The target was a transcription regulator TrmB N-terminal domain-containing protein from a marine sediment metagenome.

Target sequence: MIKITKIDKILELLTERELTSLEISTKLGIDKDILYPKLSRLDKENRTMRTNDKKPYKYIAITPKALLKQLYDIMDKKMKPISSLNEIEQKSLTKIEEMIE

Starting antibody Fv, numbered sequentially along each chain: VH: DVQLQESGPSLVKPSQTLSLTCSVTGDSITSQPWSWIRKFPGNRLEYMGYVNQEGSTYYNPSLKSRISITRDTSKNQYYLDLNSVTTEDTATYYCANGGLDYWGQGTLVTVSA VL: DIVLTQSPATLSVTPGNSVSLSCRASQSISIILHWYQQKSHESPRLLIKYSFDLMSGIPSRFRGRGRGTRFRLSINSVETEDFGMYFCQQSAGRNYTFGGGTKLEIK

In silico complex, binder last:
């Protein structure tokens, strides 16, 4: 029998969409005192990242899709469309895009 | 938490300037870009332009000679001016943030003689 | 400008059945395609950002997929509150554009 840990459940949720700590706590029924150390561990292991600078903070699992989304969000906030990138820059982003399953 | 509200006249005569105000609460007008979008009869949406964090603007090329987007940081408001309107400018006008996550409720502006 | 073509224009469905809506871009836009729902007398509501990312508060029966030029929005087991207009929108180009919309209506 394969045991599914709380870390595994947190990561599974965060692979689907970004969530706040409150949303994770609510969806999994995990107390904040138990949740926060696990989120810290996931961050230290580079398995999740924070996606915003303003509370409440949101987290997502690190995947090619999530990294590309984060980069596009940064570009969008600077109003820099992908069409303004040179050919090499666009090809580099395409390589990351091709890693999406 | 972020709320946007459009205000202005609902009826404008052809050749006049359409002027709308967007009031923003729950965030500073200087924290991100802010946009104007309009929806024509028949469900066609058109992005009109934005004002960014530094006060610089972008305008849809189809509107470039007629559109102006400005802001007043002390009132936490930004504005749309569309010059020389025709009946083809009749639409529901929306303000929204740069990422188009938050929208005002919209205001119908009819251009009619 | 990047043209977004949505199909079908109208989609009639009985509640409980599943549907898929199409959006095609005139050039590659990577994953920079977003989906909105608009019900009568309401403002557009962002459902999915960056092709796949379901916004907070949106039911999990909504799912987006696609990259490049072909995108789809799926609604698994349509509920009565899902009827209305659906628009795709791109922010890859300097000028943001919207698709013409798909009307989801009761069969």
């Amino acid at each position: 029998m394969i045991k599914i840990t709380k870390i595994d459940k947190i990561l599974e949720l965060l692979t689907e969409r970004e969530l706040t700590s409150l949303e994770i706590s609510t969806k999994l029924g995990i107390d904040k005192d138990i949740l926060y150390p696990k989120l810290s561990r996931l961050d230290k292991e580079n398995r999740t990242m924070r996606t915003n600078d303003k509370k409440p903070y949101k987290y997502i699992a690190i995947t090619p899709k999530a990294l590309l989304k984060q980069l596009y969000d940064i570009m969008d906030k600077k109003m820099k469309p992908i069409s303004s990138l040179n050919e090499i820059e666009q090809k580099s982003l395409t390589k990351i895009e091709e890693m999406i399953e | 938490d972020v709320q946007l509200q459009e205000s202005g006249p609902s009826l404008v005569k052809p050749s006049q300037t359409l002027s709308l105000t967007c009031s923003v609460t729950g965030d500073s007008i200087t924290s991100q870009p802010w946009s104007w979008i309009r929806k024509f009869p028949g469900n066609r949406l058109e992005y009109m332009g934005y004002v960014n964090q530094e006060g610089s603007t972008y305008y849809n090329p189809s509107l470039k000679s007629r559109i102006s987007i400005t802001r007043d940081t002390s009132k936490n408001q930004y504005y749309l001016d569309l010059n020389s309107v025709t009946t083809e400018d009749t639409a529901t006008y929306y303000c929204a943030n740069g990422g188009l996550d938050y929208w005002g409720q919209g205001t119908l502006v009819t251009v009619s003689a | 400008d990047i043209v977004l073509t949505q199909s079908p224009a109208t989609l009639s469905v009985t509640p409980g059945n599943s549907v898929s809506l199409s959006c095609r871009a005139s050039q590659s836009i990577s994953i920079i395609l977003h989906w909105y729902q608009q019900k009568s007398h309401e403002s557009p509501r962002l459902l999915i950002k960056y092709s796949f990312d379901l916004m907070s508060g949106i039911p999990s029966r909504f799912r987006g997929r696609g990259r490049g030029t072909r995108f789809r929005l799926s609604i698994n087991s349509v509920e009565t509150e899902d009827f209305g207009m659906y628009f795709c929108q791109q922010s890859a180009g300097r000028n943001y554009t919207f698709g013409g919309g798909t009307k989801l209506e009761i069969k």

All structures and binding effects described here were computed, and none were measured.

## Round 1: VL 49, 50, 92 and 94

Together, VL p.Lys49Ser, p.Tyr50Gly, p.Ala92Gln and p.Arg94Tyr appeared to compromise predicted binding. In the parent, the best design so far, VL Tyr50 in CDR-L2 lay against target Lys69, Tyr72 and Asp73 and hydrogen-bonded to Asp73. VL Lys49 grazed Asp73, Ala92 made backbone hydrogen bonds with target Ile82 and Ser83, and Arg94 rested on Pro81. The variant could not be placed reliably. Losing the tyrosine ring was a plausible cause, though any of the four mutations could have contributed.

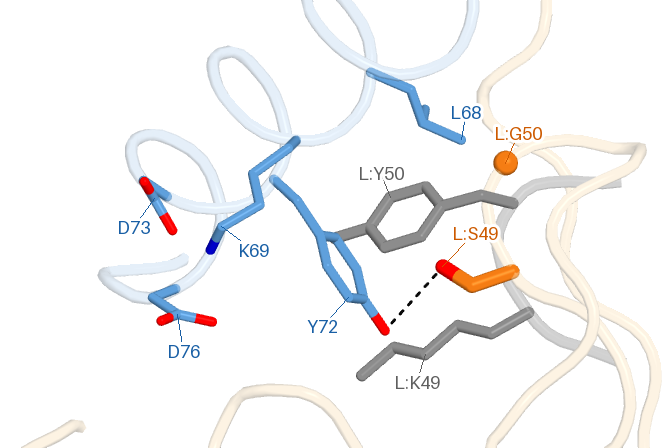
VL p.Tyr50Gly and p.Lys49Ser near target Lys69, Tyr72 and Asp73, with old side chains in gray, new ones in orange and target residues in blue. Each close-up shows one of several predicted models, with close polar atoms joined by dashes; some don't hold up in repeat predictions, and the text doesn't count them.

## Round 2: VL 32, 49, 52 and 94

There was reason to expect that VL p.Ile32Pro, p.Lys49Asp, p.Phe52His and p.Arg94Tyr made binding weaker. VL Ile32 had packed against target Tyr72 and Ile82, and VL Phe52 against Lys65 and Ile100. No dependable structure of the complex emerged. Proline may have distorted CDR-L1, or the new aspartate may have repelled target Asp73.

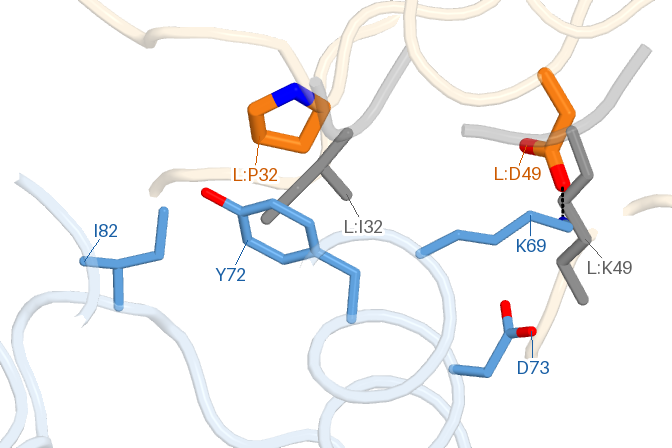
VL p.Ile32Pro and p.Lys49Asp with target Tyr72, Asp73 and Ile82.

## Round 3: VL 32, 52, 54 and 92

Carrying VL p.Ile32Trp, p.Phe52Asp, p.Leu54Glu and p.Ala92Trp, the binder formed a weaker predicted interaction than the parent. Its position on the target became uncertain. Two bulky tryptophans replaced residues that both touched target Ile82, which may have crowded the site. Acids also replaced the hydrophobic VL Phe52 and Leu54, the latter a contact for target Arg17.

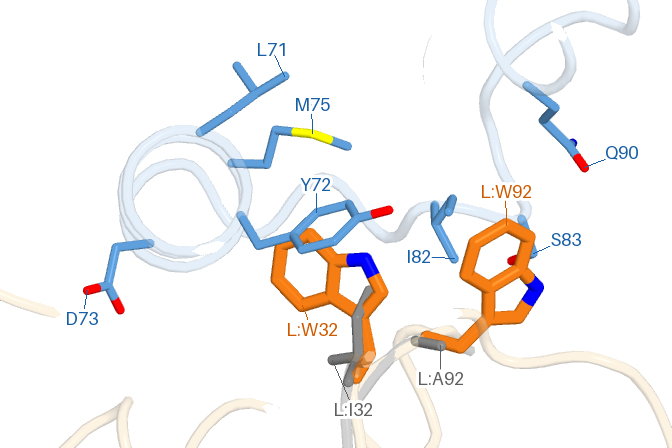
VL p.Ala92Trp and p.Ile32Trp, laid onto the parent's pose, with target Tyr72, Met75, Ile82 and Ser83.

## Round 4: VH 27 and VL 31, 50 and 54

With VH p.Asp27Asn and VL p.Ile31Ala, p.Tyr50Asn and p.Leu54Ile, predicted binding worsened. VH Asp27 had no lasting contact, but VL Ile31 had covered target Leu68, Lys69 and Tyr72. Shrinking both Ile31 and Tyr50 probably removed much of the packing against this helix, although there was no trustworthy pose to confirm it.

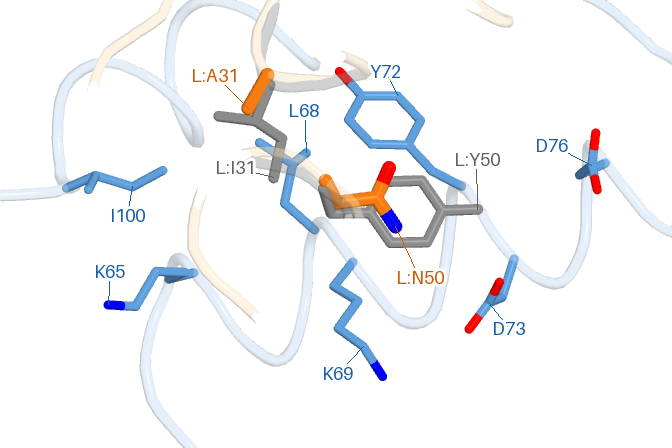
VL p.Ile31Ala and p.Tyr50Asn, laid onto the parent's pose, with target Leu68, Lys69, Tyr72 and Asp73.

## Round 5: VH 98

In the calculations, VH p.Gly98Glu appeared to compromise binding. This CDR-H3 glycine had just brushed target Asp76, and the variant found no convincing placement. Glutamate added bulk and a negative charge near an acid, and either could explain the result.

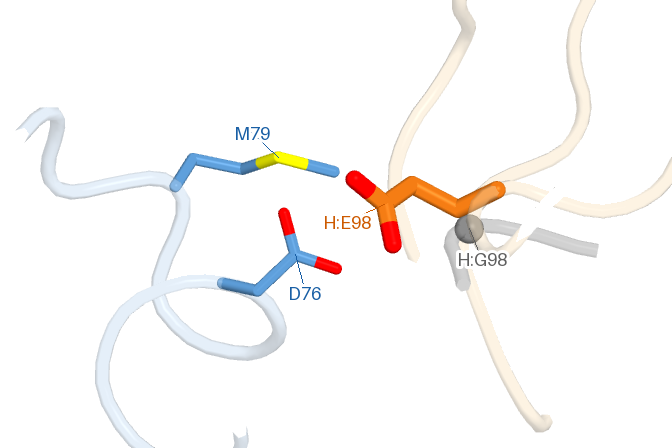
VH p.Gly98Glu with target Asp76 and Met79.

## Round 6: VH 27 and VL 32, 52 and 91

The combination of VH p.Asp27Leu and VL p.Ile32Leu, p.Phe52Gly and p.Ser91Ala was expected to make binding weaker. Its contacts could not be established. VL Ser91 had only skimmed target Asp76, and leucine kept position 32 hydrophobic. Stripping the VL Phe52 ring away from target Lys65 and Ile100 was therefore the likeliest suspect, though an unproven one.

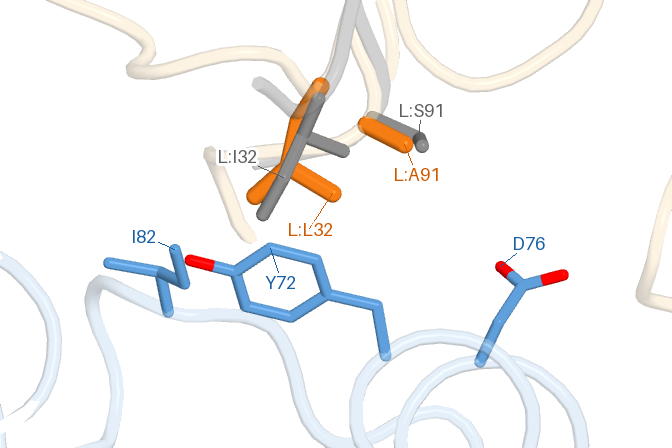
VL p.Ile32Leu and p.Ser91Ala with target Tyr72, Asp76 and Ile82.

## Round 7: VH 53 and VL 32, 50 and 91

Carrying VH p.Gln53Glu and VL p.Ile32Thr, p.Tyr50Trp and p.Ser91Tyr, the binder had a weaker modelled interaction than the parent. VH Gln53 in CDR-H2 had hydrogen-bonded to the backbone of target Lys77. Tryptophan kept VL 50 aromatic but lacked the tyrosine hydroxyl, while threonine offered target Tyr72 and Ile82 less nonpolar surface. With the complex unresolved, these effects could not be separated.

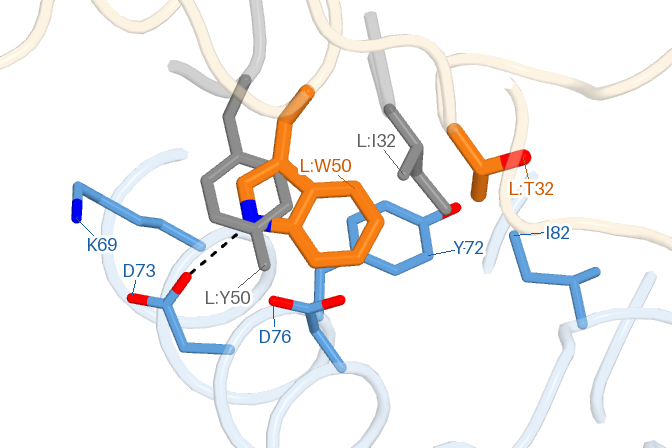
VL p.Tyr50Trp and p.Ile32Thr with target Lys69, Tyr72, Asp73 and Ile82.

## Round 8: VL 52

With VL p.Phe52Arg alone, predicted binding worsened, and no clear pose remained. A positive charge replaced the ring lying against target Lys65 and Ile100. Histidine, aspartate and glycine had also appeared here in weaker variants, so a large nonpolar side chain seemed to matter more than any particular charge.

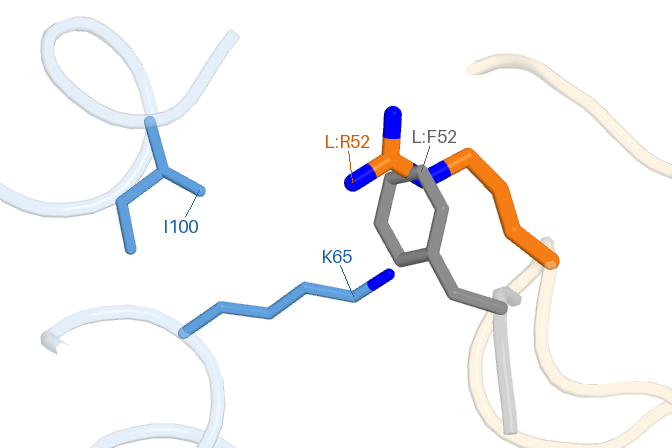
VL p.Phe52Arg with target Lys65 and Ile100.

## Round 9: VH 26

By the predictions, VH p.Gly26Glu appeared to be neutral. Neither residue made a steady contact with the target, so this part of CDR-H1 probably had little influence on the interface. The parent was kept.

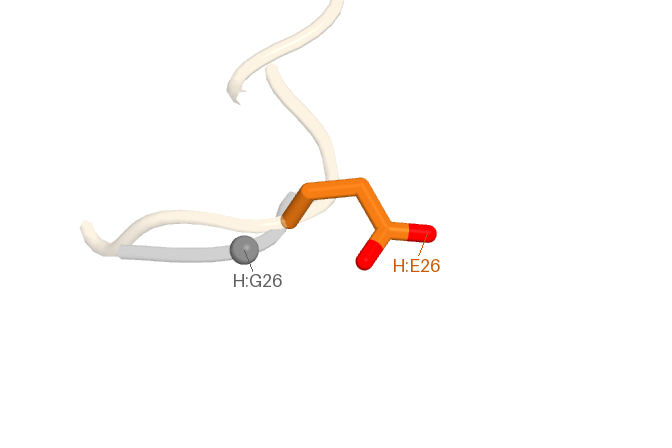
VH p.Gly26Glu, with no target residue close enough to be drawn.

## Round 10: VL 56

There was reason to expect that VL p.Ser56Thr made binding neither stronger nor weaker. The serine had only a glancing contact with target Glu23, and threonine preserved its hydroxyl. The variant's pose was uncertain, however, so the tie revealed little about structure. The starting design remained the parent.

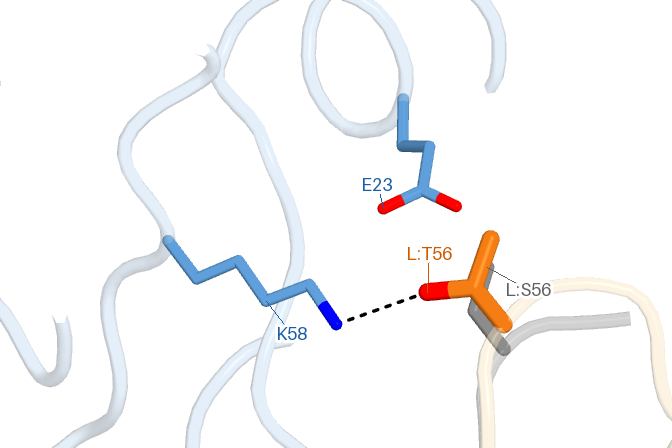
VL p.Ser56Thr with target Glu23 and Lys58.

## Round 11: VH 53

Carrying VH p.Gln53Asp, the binder formed a weaker predicted interaction than the parent and could not be positioned with confidence. Glutamine's amide can donate a hydrogen bond to a backbone carbonyl, whereas a charged carboxylate cannot. If that was how it held target Lys77, it would explain why both aspartate here and glutamate in round 7 accompanied losses, despite the nearby lysine.

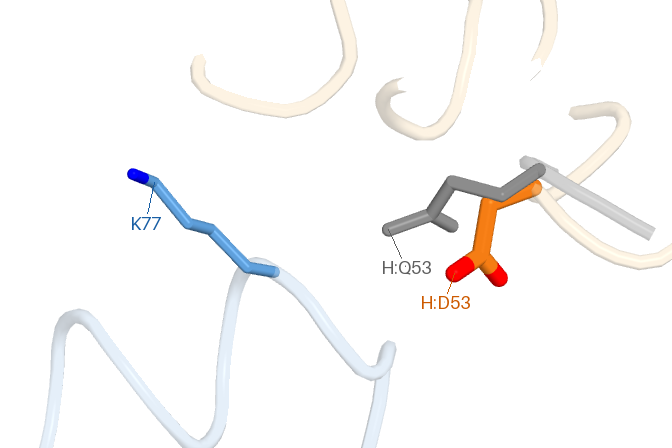
VH p.Gln53Asp with target Lys77.

## Round 12: VL 50

With VL p.Tyr50Lys, modelled binding worsened. Lysine might have paired with target Asp73, but the variant settled into no reliable arrangement. Glycine, asparagine and tryptophan had also been part of weaker designs, suggesting that the site suited tyrosine's particular combination of a flat ring and a hydroxyl.

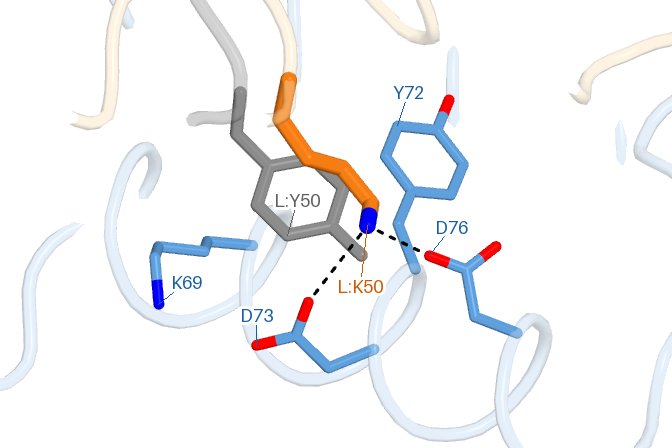
VL p.Tyr50Lys with target Lys69, Tyr72, Asp73 and Asp76.

## Round 13: VL 31

In the calculations, VL p.Ile31Tyr appeared to boost binding greatly. Isoleucine had touched target Leu68, Lys69 and Tyr72. Tyrosine kept Leu68 and Tyr72, gave up Lys69, reached Glu97 and Ile100, and added a backbone hydrogen bond with Tyr72. The gain plausibly came from tying CDR-L1 to a second helical stretch.

Other contacts changed too. VL Ser30 switched its hydrogen bond from target Tyr72 to Glu97, VL Lys49 gained a salt bridge with Asp76, and VL Phe52 picked up Leu68. VL Tyr96 lost its hydrogen bond to Asp76. This variant became the parent.

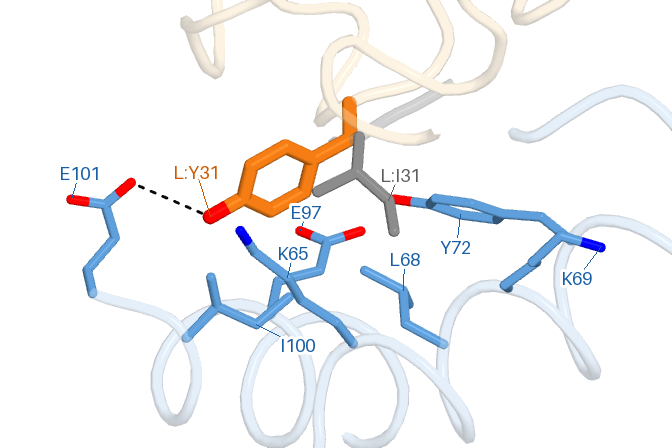
VL p.Ile31Tyr with target Leu68, Lys69, Tyr72, Glu97 and Ile100.

## Round 14: VL 94

On the new parent, VL p.Arg94Tyr was expected to leave binding about the same. Like arginine, tyrosine rested on target Pro81, and it also reached Ser84. This CDR-L3 position apparently did not need a positive charge, and the added contact brought no clear benefit. The mutation was not kept at this stage.

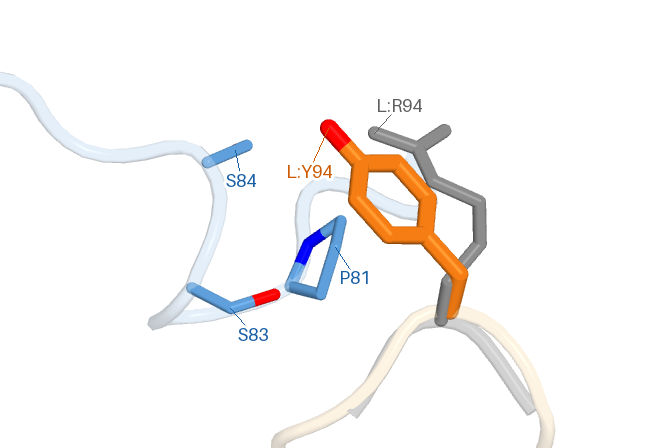
VL p.Arg94Tyr with target Pro81, Ser83 and Ser84.

## Round 15: VL 31, 93, 94 and 96

Carrying VL p.Tyr31Val, p.Gly93Asn, p.Arg94Tyr and p.Tyr96Pro, the binder formed a stronger predicted interaction than the parent. The pose shifted. VL Val31 retained target Glu97 and Ile100 but let go of Leu68 and Tyr72. In CDR-L3, Asn93 grazed target Pro81 as glycine had, Tyr94 packed on it, and Pro96 lost the old contact with Met79.

Elsewhere, VL Ser30 gained target Leu93, VL Ile32 traded Tyr72 for Met75, and VL Lys49 settled against Tyr72. VL Tyr50 lost Lys69 and a hydrogen bond to the Tyr72 backbone. A better seat on the hydrophobic helical surface may explain the gain, but no single mutation could be credited. All four were carried forward.

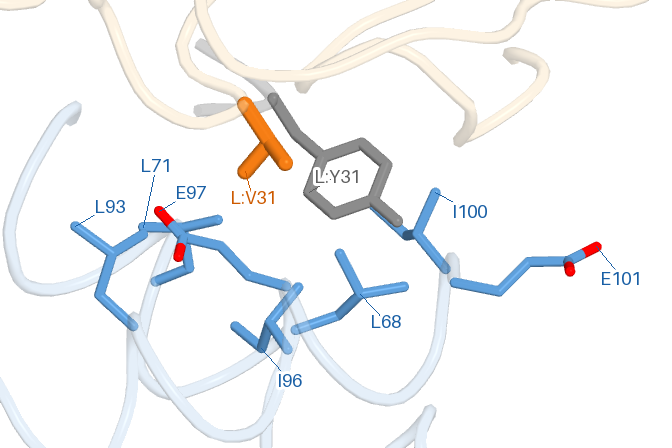
VL p.Tyr31Val with target Leu68, Leu93, Glu97 and Ile100.

## Round 16: VH 50 and VL 32, 50 and 94

With VH p.Tyr50Ile and VL p.Ile32Leu, p.Tyr50Pro and p.Tyr94Asn, predicted binding worsened sharply. Most contacts survived: VH Ile50 still met target Met79, VL Leu32 still met Leu71, Met75 and Ile82, and VL Asn94 still met Pro81. VL Pro50 kept Leu71, Tyr72 and Met75 and added Leu68, but lost tyrosine's hydrogen bond to Asp76.

VL Lys49 gained packing on target Met75 and a backbone hydrogen bond with Tyr72, while VL Val31 lost Ile100. The missing hydrogen bond and the removal of three aromatic rings may have mattered, but the contacts alone did not explain so large a drop.

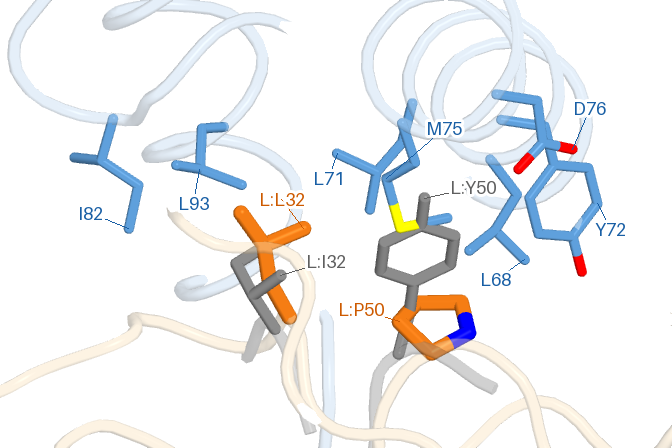
VL p.Tyr50Pro and p.Ile32Leu with target Leu71, Tyr72, Met75, Asp76 and Ile82.

## What the predictions favored

The best design came from round 15 and differed from the start by VL p.Ile31Val, p.Gly93Asn, p.Arg94Tyr and p.Tyr96Pro. Its predicted binding was far better than the starting design's, and its interface was modelled with moderate confidence.

Final sequence: VH: DVQLQESGPSLVKPSQTLSLTCSVTGDSITSQPWSWIRKFPGNRLEYMGYVNQEGSTYYNPSLKSRISITRDTSKNQYYLDLNSVTTEDTATYYCANGGLDYWGQGTLVTVSA VL: DIVLTQSPATLSVTPGNSVSLSCRASQSISVILHWYQQKSHESPRLLIKYSFDLMSGIPSRFRGRGRGTRFRLSINSVETEDFGMYFCQQSANYNPTFGGGTKLEIK

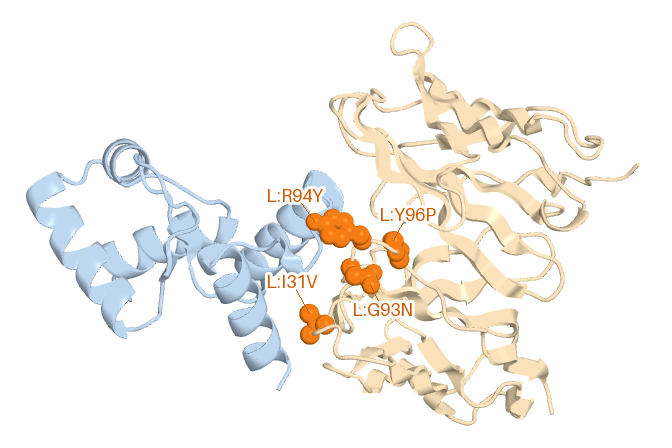
The whole final complex, with the target in pale blue, the binder in pale orange and side chains that differ from the start as orange spheres.

The predictions favored a binder that covered the target's hydrophobic helical surface, mainly through VL. Tyr50 lay on target Leu71, Tyr72 and Met75 while hydrogen-bonding to Asp76. The nonpolar ring of VL Phe52 covered Leu68, Ile96 and Ile100, and the aliphatic VL Ile32 met Leu71, Met75 and Ile82. At VL 31, reaching target Glu97 and Ile100 seemed more important than size, since both tyrosine and valine did so in improved designs.

Polar contacts complemented this packing. VL Lys49 paired with target Asp76, VL Asp53 hydrogen-bonded to Tyr72, VL Ser30 and Arg67 held Glu97, and the VL Ala92 backbone bonded to Ile82. VH Pro33 and Tyr50 covered target Met79, while the amide of VH Gln53 held the Lys77 backbone. VL 94 accepted either arginine or tyrosine against target Pro81.

The predictions argued against lysine at VL 50, arginine at VL 52, aspartate at VH 53 and glutamate at VH 98, each of which was unfavorable on its own. More broadly, they favored leaving VL Tyr50 and Phe52 in place, because every variant that replaced either one fared worse than its parent.